# Antibody replacements against the S4 domain of tyrosine–tRNA ligase

A loop lysine, surrounded by light-chain residues, stood out in the site where an antibody Fv met the S4 RNA-binding domain of Prochlorococcus marinus tyrosine–tRNA ligase. All structures and binding effects described here, however plausible, were computed rather than measured.

Target sequence: AKAFYLFSKMEMCSSSSEARRQILGGGVRIDGKKIMDPNLEFHTPDDLIGKILQVGKKKFLRVST

Starting antibody: VH: EVQLVQSGAEVKKPGSSVKVSCKASGYSFADYYLSWVRQAPGQGLEWMGVIFPYRDYINYAQKFQGRVTITADESTSTAYMELSSLRSEDTAVYYCARRDTEDNTAYDYWGQGTLVTVSS VL: NFMLTQPHSVSESPGKTVTISCTRSSGSIKSFAVQWYQQRPGSAPTTVIYENNNRASGVPDRFSGSIDSSSNSASLTISGLKTEDEADYYCQSDGGSNTNDVFGGGTKLTVL

Predicted structure:
């Protein structure tokens, strides 16, 4: 699954369009590492377990099972 | 003003362990990623691992898995890196470095470095 | 896992332009931000470029960064080279399945 979809699906962003804009605008991090490509691929569900998702300065989510 | 102040230089024998401290001030310690990076004499920078205290998140470079332990004490705003089973090739300057979670993705502040010398 | 490969050394005369390359071995250079650090002897690294092409505070505009997807690389370009630019330069990026931070091997810049 692509990063923009996952951030929308996990409600870190209100929509896929917002997720794409946030990633392209530099507002999205995984484990503190900024994602620059909204189409970055993940092999769900295991790729993100234990990672910390971040949107903007203050919205964080640690992915669990 | 953000500062990272590390413990002093150490001389160690092979097979022993070293624990380096990194005391943070001037920012909300728990809210930032803090990594340990080492540099052997004449060599490049080598990332060892990271801690993000807010979420109890710790991750280690594969090369050091099993030998490195990174911890933090939020009450003293101090991070620790312990490296065990020391060898001569572990001789290096060890840095702690803070990664920005607000404005950019760089390591924006570095400790002064701690020289660890492993000699037989 | 991936590597970032830099030339071991580069040299150029004052006033000229130098470019330091940083090539990513696997995964796309465009997927994660690239940072550049300057390190002088005896000192900790300091940030020069963050997020591919942004200068850190206080860094002269003769320093610039770029990425090139076709060669899967990043570049640090220093124009109007000054003797004070003599230092070691490291690129850094992230990503891959292991999520490790990766530093390039470093480039020693000699000015004349």
């Amino acid at each position: 699954a692509k990063a923009f979809y996952l951030f929308s699906k996990m409600e870190m962003c209100s929509s896929s369009s917002e997720a794409r804009r946030q990633i392209l605008g530099g507002g999205v991090r995984i484990d503190g590492k900024k994602i620059m490509d909204p189409n970055l691929e993940f092999h769900t569900p295991d790729d993100l377990i234990g990672k910390i998702l971040q949107v903007g300065k203050k919205k964080f989510l640690r992915v669990s099972t | 003003e953000v500062q990272l102040v590390q413990s002093g230089a150490e001389v160690k024998k092979p097979g022993s362990s070293v624990k380096v401290s990194c005391k943070a001030s001037g920012y909300s310690f728990a809210d930032y990623y803090l990594s340990w990076v080492r540099q052997a004499p004449g060599q490049g920078l080598e990332w060892m691992g990271v801690i993000f205290p807010y979420r109890d998140y710790i991750n280690y470079a594969q090369k050091f898995q099993g030998r490195v332990t990174i911890t933090a004490d939020e009450s003293t705003s101090t991070a620790y890196m312990e490296l065990s089973s020391l060898r001569s090739e572990d001789t290096a300057v060890y840095y702690c470095a803070r990664r920005d979670t607000e404005d950019n993705t760089a390591y924006d502040y570095w400790g002064q470095g701690t020289l660890v010398t492993v000699s037989s | 896992n991936f590597m970032l490969t830099q030339p071991h050394s580069v040299s150029e005369s004052p006033g000229k332009t130098v470019t330091i390359s940083c090539t990513r071995s696997s995964g796309s250079i465009k997927s994660f931000a690239v940072q550049w650090y300057q390190q002088r002897p005896g000192s900790a690294p300091t940030t020069v470029i963050y997020e591919n092409n942004n200068r850190a505070s206080g860094v002269p505009d003769r320093f610039s960064g770029s990425i090139d997807s076709s060669s899967n690389s990043a570049s640090l370009t220093i124009s109007g080279l000054k003797t004070e630019d003599e230092a070691d330069y490291y690129c850094q990026s992230d990503g891959g399945s292991n999520t490790n931070d990766v530093f390039g091997g470093g480039t020693k810049l000699t000015v004349l």

Numbering is sequential along each chain and follows no antibody scheme. At the start, the light chain covered that lysine, target Lys33, and its neighbours, while the heavy chain reached across to target Ile52 and Phe60. The starting antibody served as the first running best.

## Heavy-chain Y33L

Heavy-chain Tyr33, in CDR-H1, rested against target Asp31 and Gly32 and hydrogen-bonded to the Gly32 backbone. With leucine in its place, the variant was predicted to bind worse and was dropped. No reliable pose emerged, but leucine lacks both the flat ring and the hydroxyl that probably suited this exposed stretch of backbone.

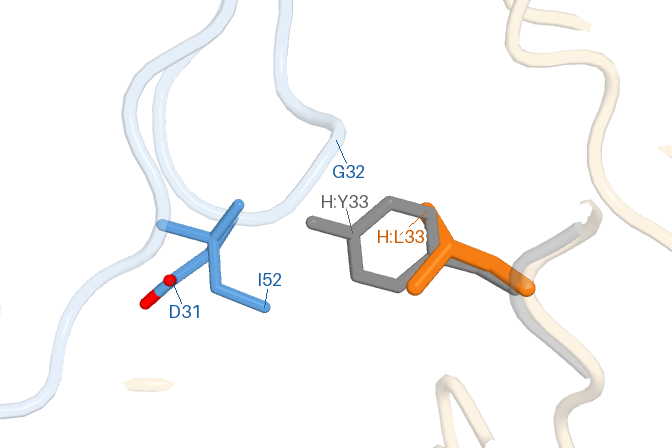
Heavy-chain Y33L, with the old side chain in gray, the new one in orange, and target Asp31, Gly32 and Ile52 in blue. In every panel, a dashed line is a polar contact in that particular model; some don't hold up in repeat predictions, and the text doesn't count them.

## Heavy-chain R55L

Leucine replaced heavy-chain Arg55, a CDR-H2 residue that lay against target Ile52 and Phe60 and hydrogen-bonded to the Phe60 backbone. Predicted binding was about the same, so the running best stood. Leucine lost that bond but kept the packing and a bond from its own backbone to target Arg62, suggesting that nonpolar contact was enough here.

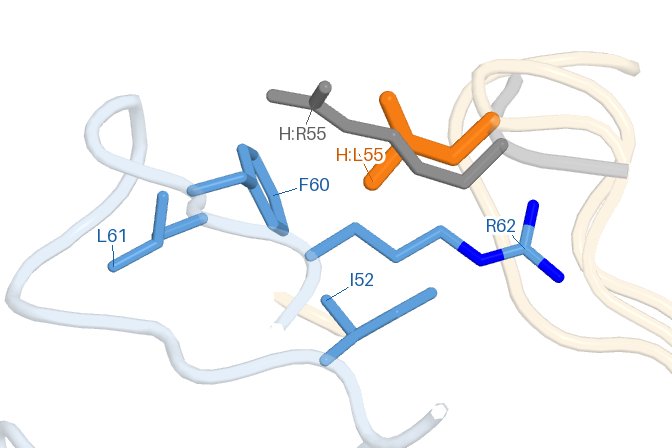
Heavy-chain R55L beside target Ile52, Phe60 and Arg62.

## Heavy-chain Y57R and light-chain F32I

Arginine replaced heavy-chain Tyr57 in CDR-H2, which hydrogen-bonded to target Asp31 and touched Asp31, Ile52 and Arg62. Isoleucine replaced light-chain Phe32 in CDR-L1, which nestled among target Lys33, Ile35 and Leu40. The pair was predicted to bind worse and was discarded. The complex could not be modelled with confidence, and the loss of either ring might have been responsible.

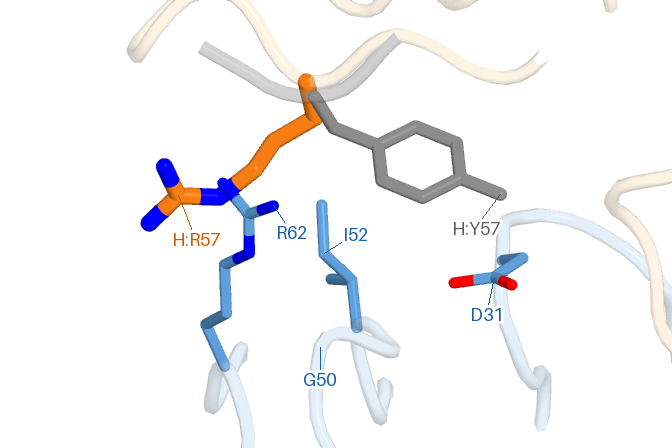
Heavy-chain Y57R, laid onto the earlier design's pose, near target Asp31, Ile52 and Arg62.

## Light-chain D101S

Light-chain Asp101, in CDR-L3, formed a salt bridge with target Lys33. Changing it to serine left predicted binding essentially level, and aspartate was retained. Serine's contacts were uncertain, but since it cannot form a salt bridge, that charge pair may have contributed little.

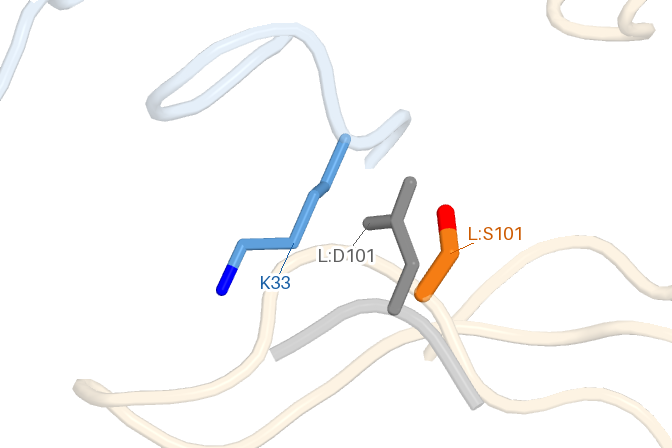
Light-chain D101S next to target Lys33.

## Heavy-chain D103T and light-chain D94L

Heavy-chain Asp103 in CDR-H3, salt-bridged to target Lys57, became threonine. Light-chain Asp94 in CDR-L3, which leaned on target Lys33, became leucine. This variant was predicted to bind worse, and neither replacement was kept. It gave no dependable pose. Removing negative charge near the lysines was a plausible cause, though the replacements' effects could not be separated.

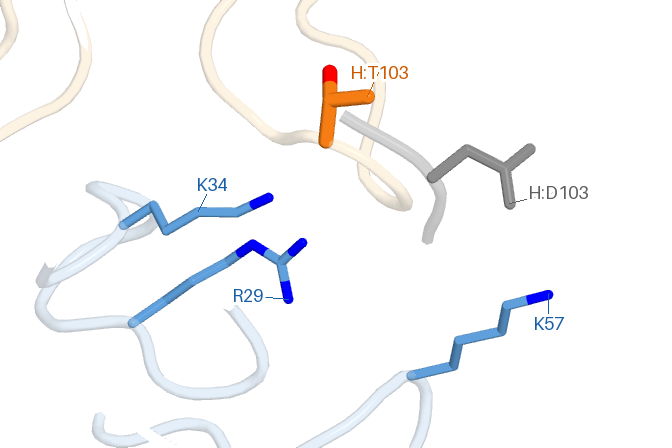
Heavy-chain D103T with target Arg29, Lys34 and Lys57.

## Light-chain D94R

Light-chain Asp94, beside target Lys33, was next changed on its own to arginine. Worse binding was predicted, so the aspartate stayed. The new contacts were unresolved. Arginine might have repelled the lysine, and both replacements tried here exchanged a small acid for something bulkier.

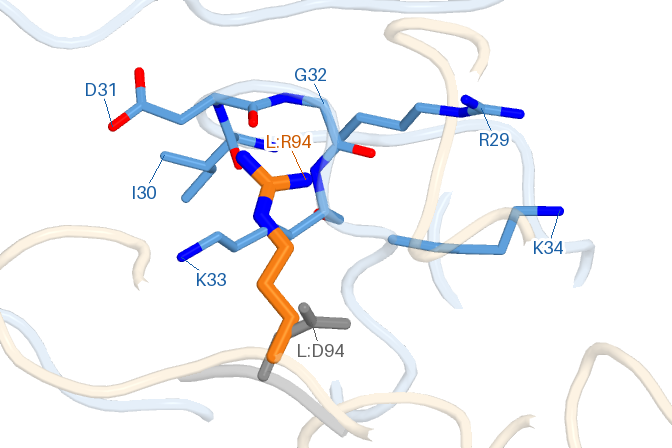
Light-chain D94R, laid onto the earlier design's pose, with target residues Arg29 through Lys34.

## Heavy-chain D56Y

Tyrosine replaced heavy-chain Asp56 in CDR-H2, whose backbone hydrogen-bonded to target Arg62. The variant was predicted to bind about as well as the running best and was not adopted. Its pose was uncertain, but a residue that makes contact through its backbone may depend little on its side chain.

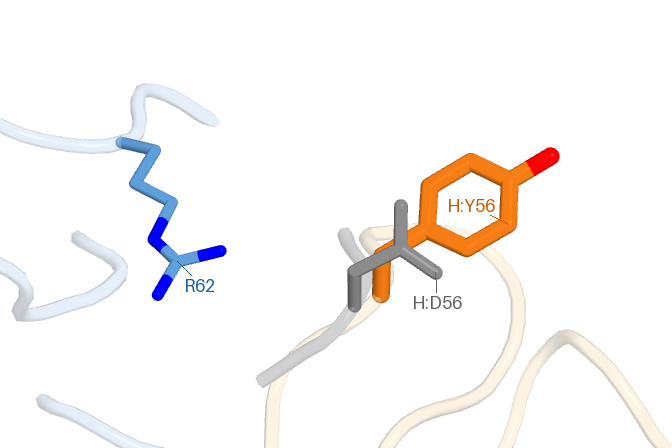
Heavy-chain D56Y near target Arg62.

## Heavy-chain Y33V

Valine was tried in place of heavy-chain Tyr33, the partner of target Asp31 and Gly32. It was predicted to bind worse, and tyrosine remained. No trustworthy structure resulted. As with leucine, a shorter aliphatic side chain probably could not make up for the ring and its hydrogen bond.

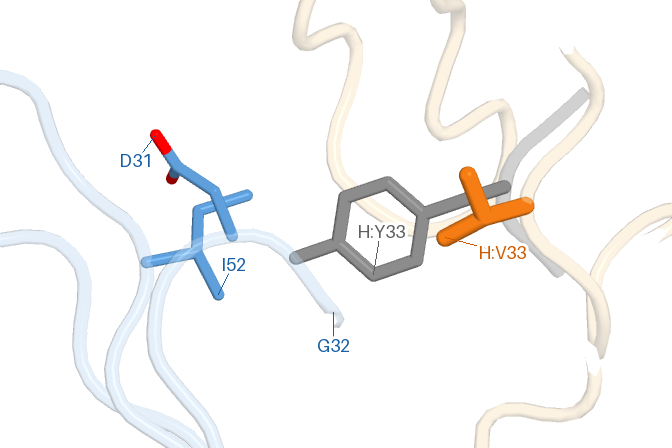
Heavy-chain Y33V with target Asp31, Gly32 and Ile52.

## Light-chain G96I

Light-chain Gly96, in CDR-L3, had no persistent contact with the target. With isoleucine there, the variant was predicted to bind better and became the running best. Ile96 settled against target Leu40 and Phe42, and its backbone hydrogen-bonded to target Lys51. The gain probably came from covering hydrophobic surface that glycine could not reach.

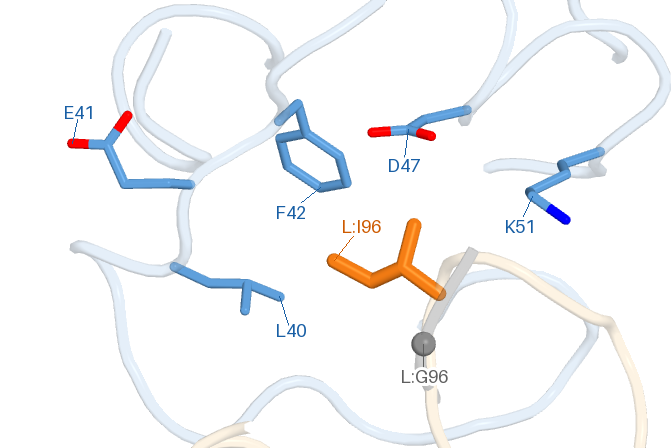
Light-chain G96I, with the old binder laid onto the new pose, near target Leu40, Phe42 and Lys51.

## Heavy-chain R55L revisited

Leucine again replaced heavy-chain Arg55, which now touched target Ile52 and retained its hydrogen bonds to Phe60 and Arg62. Predicted binding hardly moved, and arginine was kept. Leucine contacted target Ile52 and Phe60 and preserved the Arg62 bond, but the Phe60 bond disappeared, as did packing between heavy-chain Phe52 and target Ile52. Gains and losses may have cancelled.

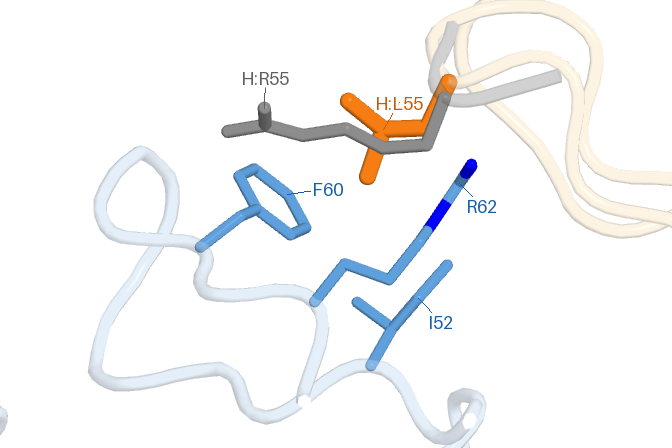
Heavy-chain R55L against target Ile52, Phe60 and Arg62.

## Heavy-chain T105Q

Heavy-chain Thr105, a CDR-H3 residue resting on target Lys34, became glutamine. No clear change in binding was predicted, so the running best stood. Glutamine kept that contact and added a hydrogen bond to the Lys34 backbone. Losses elsewhere possibly offset it: heavy-chain Arg55 and Thr101 gave up bonds to target Phe60 and Gln54, respectively, and heavy-chain Tyr57 lost contact with target Arg62.

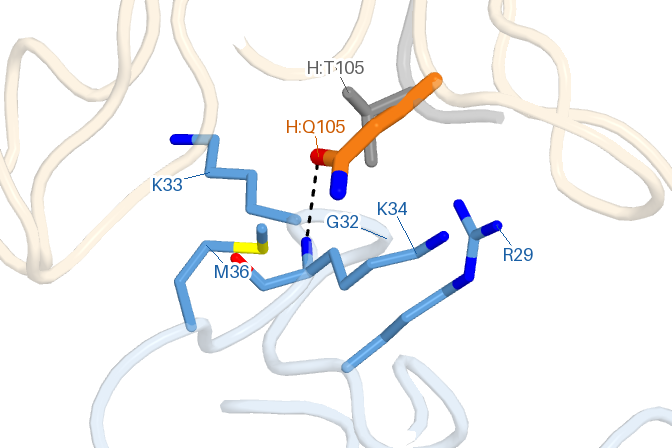
Heavy-chain T105Q beside target Gly32, Lys33 and Lys34.

## Heavy-chain T105Q and light-chain N100Q

The same replacement of heavy-chain Thr105, next to target Lys34, was paired with glutamine at light-chain Asn100, a CDR-L3 residue that only grazed target Lys33. The combination was predicted to bind better and became the running best.

Light-chain Gln100 bonded through its backbone to target Lys33. Heavy-chain Gln105 lay along target Lys33 and Lys34 and bonded to the Gly32 and Lys34 backbone. Elsewhere, heavy-chain Thr101 and light-chain Thr99 gained contacts, while heavy-chain Arg55, Tyr57 and Asp100 lost some. Because T105Q alone had been neutral, N100Q probably mattered, either by itself or through the pairing.

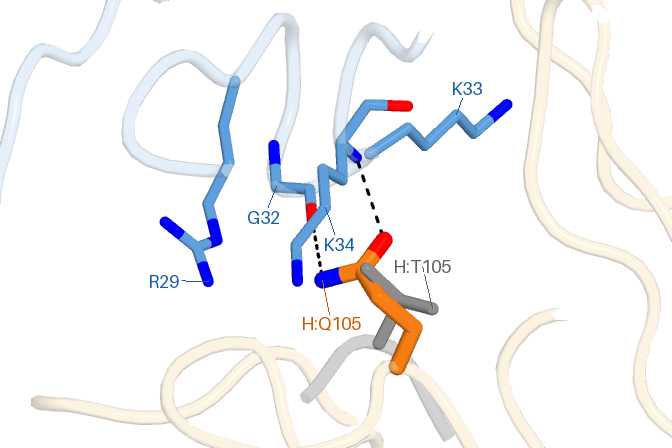
Heavy-chain T105Q with target Arg29, Gly32, Lys33 and Lys34.

## Heavy-chain F52I and Y57T

In CDR-H2, isoleucine replaced heavy-chain Phe52, which covered target Ile52 and Phe60. Threonine replaced heavy-chain Tyr57, which bonded to target Asp31 and also touched Ile52. Predicted to bind worse, the variant was set aside. The new isoleucine made no lasting contact, and threonine merely brushed target Ile52 and Arg62. The smaller side chains apparently fell short of the surface, though neither was tested alone.

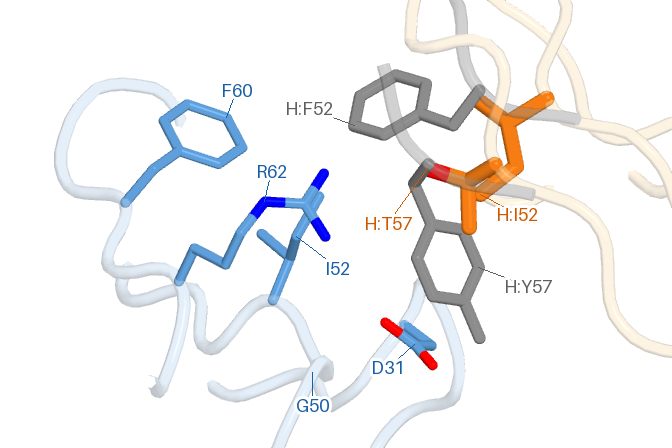
Heavy-chain F52I and Y57T facing target Asp31, Ile52, Phe60 and Arg62.

## Light-chain F32Y and Q100R

Light-chain Phe32, set among target Lys33, Ile35 and Leu40, became tyrosine. Light-chain Gln100, whose backbone bonded to target Lys33, became arginine. This variant was predicted to bind far worse and was rejected. Tyrosine kept the ring's contacts, whereas arginine lost the bond and scarcely reached Lys33. A positive charge near that lysine was a likely liability, but a cost from the added hydroxyl could not be excluded.

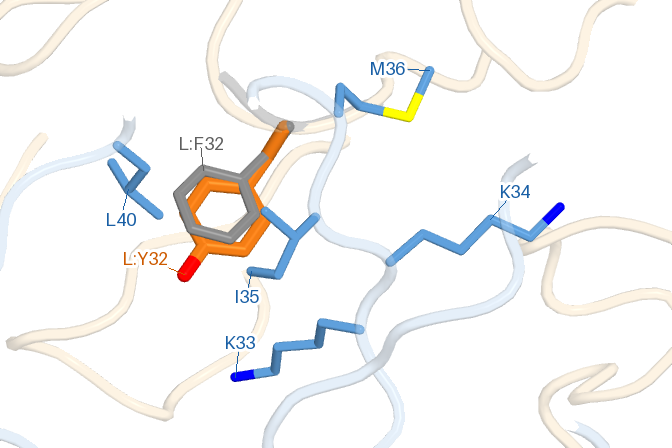
Light-chain F32Y among target Lys33, Ile35 and Leu40.

## Heavy-chain E102Y and N104K

In CDR-H3, tyrosine replaced heavy-chain Glu102, whose backbone then bonded to target Arg29. Lysine replaced heavy-chain Asn104, which by then lacked a stable contact. The variant was predicted to bind better, and both replacements entered the running best.

Tyr102 lay against target Lys57 and Phe60, while Lys104 only skimmed target Arg29. The backbone of neighbouring CDR-H3 residues gained bonds to target Arg29 and Gln54. Aromatic packing and a better-seated loop could explain the gain, but neither replacement was isolated.

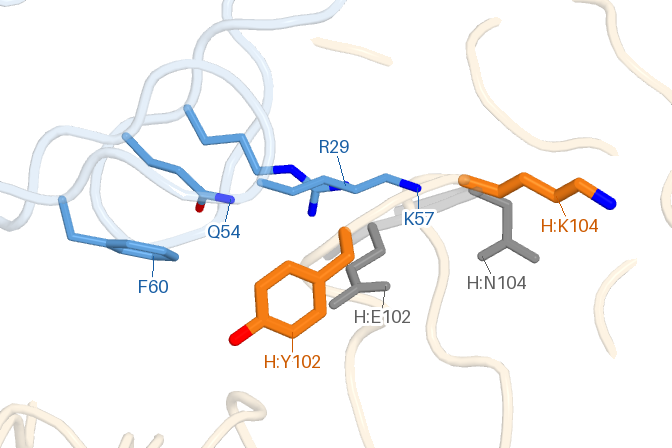
Heavy-chain E102Y and N104K with target Arg29, Gln54, Lys57 and Phe60.

## Light-chain S97T

Threonine replaced light-chain Ser97, a CDR-L3 residue with no regular target contact. The prediction was for similar binding, and serine stayed. Threonine did not engage the target either, which probably explained the tolerance.

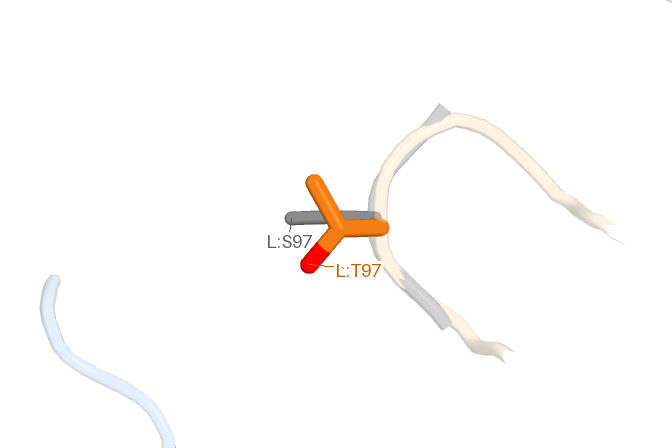
Light-chain S97T, with no target residue close enough to be drawn.

## Light-chain A33P and T99S

Light-chain Ala33 in CDR-L1, touching target Met36, became proline. Light-chain Thr99 in CDR-L3, bonded through its backbone to target Lys33, became serine. Predicted binding was comparable, and neither was carried forward. Serine preserved the bond, as might be expected of a backbone contact. Proline touched target Lys34 as well as Met36, without evident benefit to the pair.

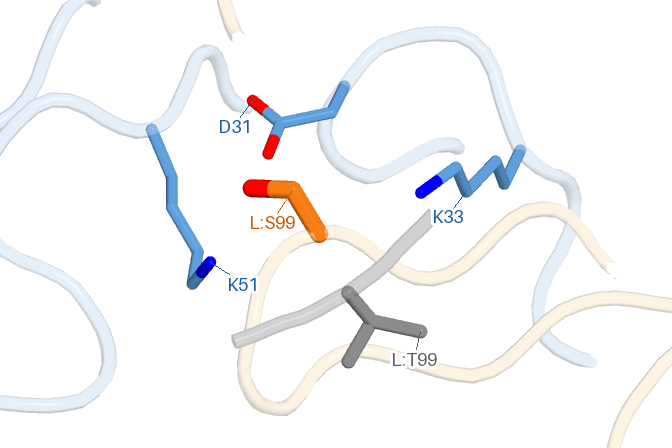
Light-chain T99S near target Asp31, Lys33 and Lys51.

## Heavy-chain Q105T

Heavy-chain Gln105, which lay along target Lys33 and Lys34 and bonded to the Lys34 backbone, was returned to threonine. The variant was predicted to bind about equally well, so glutamine remained. Threonine made only glancing contacts with target Arg29, Gly32 and Lys34, while the backbone of heavy-chain Lys104 gained a bond to Arg29. Glutamine's contacts thus seemed dispensable, perhaps because the loop could compensate.

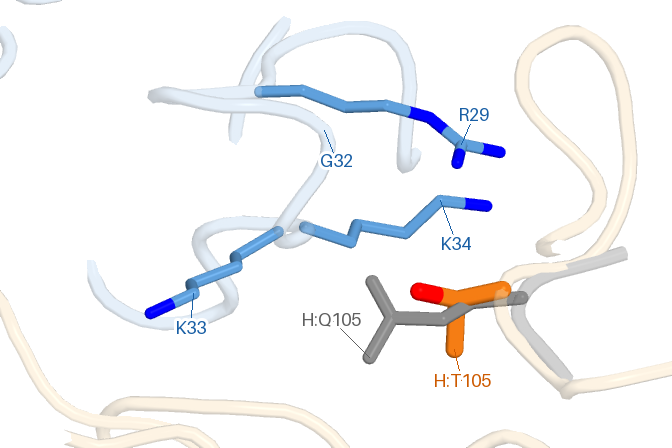
Heavy-chain Q105T beside target Arg29, Gly32, Lys33 and Lys34.

## The final design

The best design overall carried light-chain G96I and N100Q with heavy-chain E102Y, N104K and T105Q. It was predicted to bind far better than the starting antibody, and its interface was modelled with moderate confidence.

Final antibody: VH: EVQLVQSGAEVKKPGSSVKVSCKASGYSFADYYLSWVRQAPGQGLEWMGVIFPYRDYINYAQKFQGRVTITADESTSTAYMELSSLRSEDTAVYYCARRDTYDKQAYDYWGQGTLVTVSS VL: NFMLTQPHSVSESPGKTVTISCTRSSGSIKSFAVQWYQQRPGSAPTTVIYENNNRASGVPDRFSGSIDSSSNSASLTISGLKTEDEADYYCQSDGISNTQDVFGGGTKLTVL

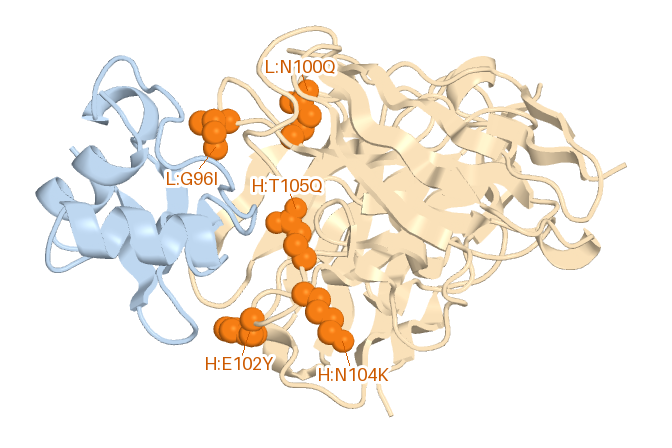
The whole final complex, with the target in pale blue, the binder in pale orange and the side chains that differ from the start as orange spheres.

## What the predictions favored against this target

The predictions favored aromatic side chains over target Asp31, Gly32, Ile52 and Phe60. The evidence was clearest for heavy-chain Tyr33, while support for heavy-chain Phe52, Tyr57 and Tyr102 came from paired replacements. A hydrophobic side chain at light-chain position 96 gave the only gain from a single replacement, and that isoleucine ended against target Ile30, Phe42 and Lys51.

Around target Lys33, the preferred arrangement combined a ring at light-chain Phe32, a small acid at light-chain Asp94 and a neutral polar residue at light-chain Gln100. Backbone hydrogen bonds tied CDR-H3 to target Arg29 and Gln54. Heavy-chain positions 55, 56 and 105 and light-chain positions 33, 97, 99 and 101 tolerated the replacements tried, even where a hydrogen bond or salt bridge was lost.

The predictions argued against trading the interface rings for non-aromatic side chains, removing the acids at heavy-chain 103 and light-chain 94 together, and placing arginine next to target Lys33.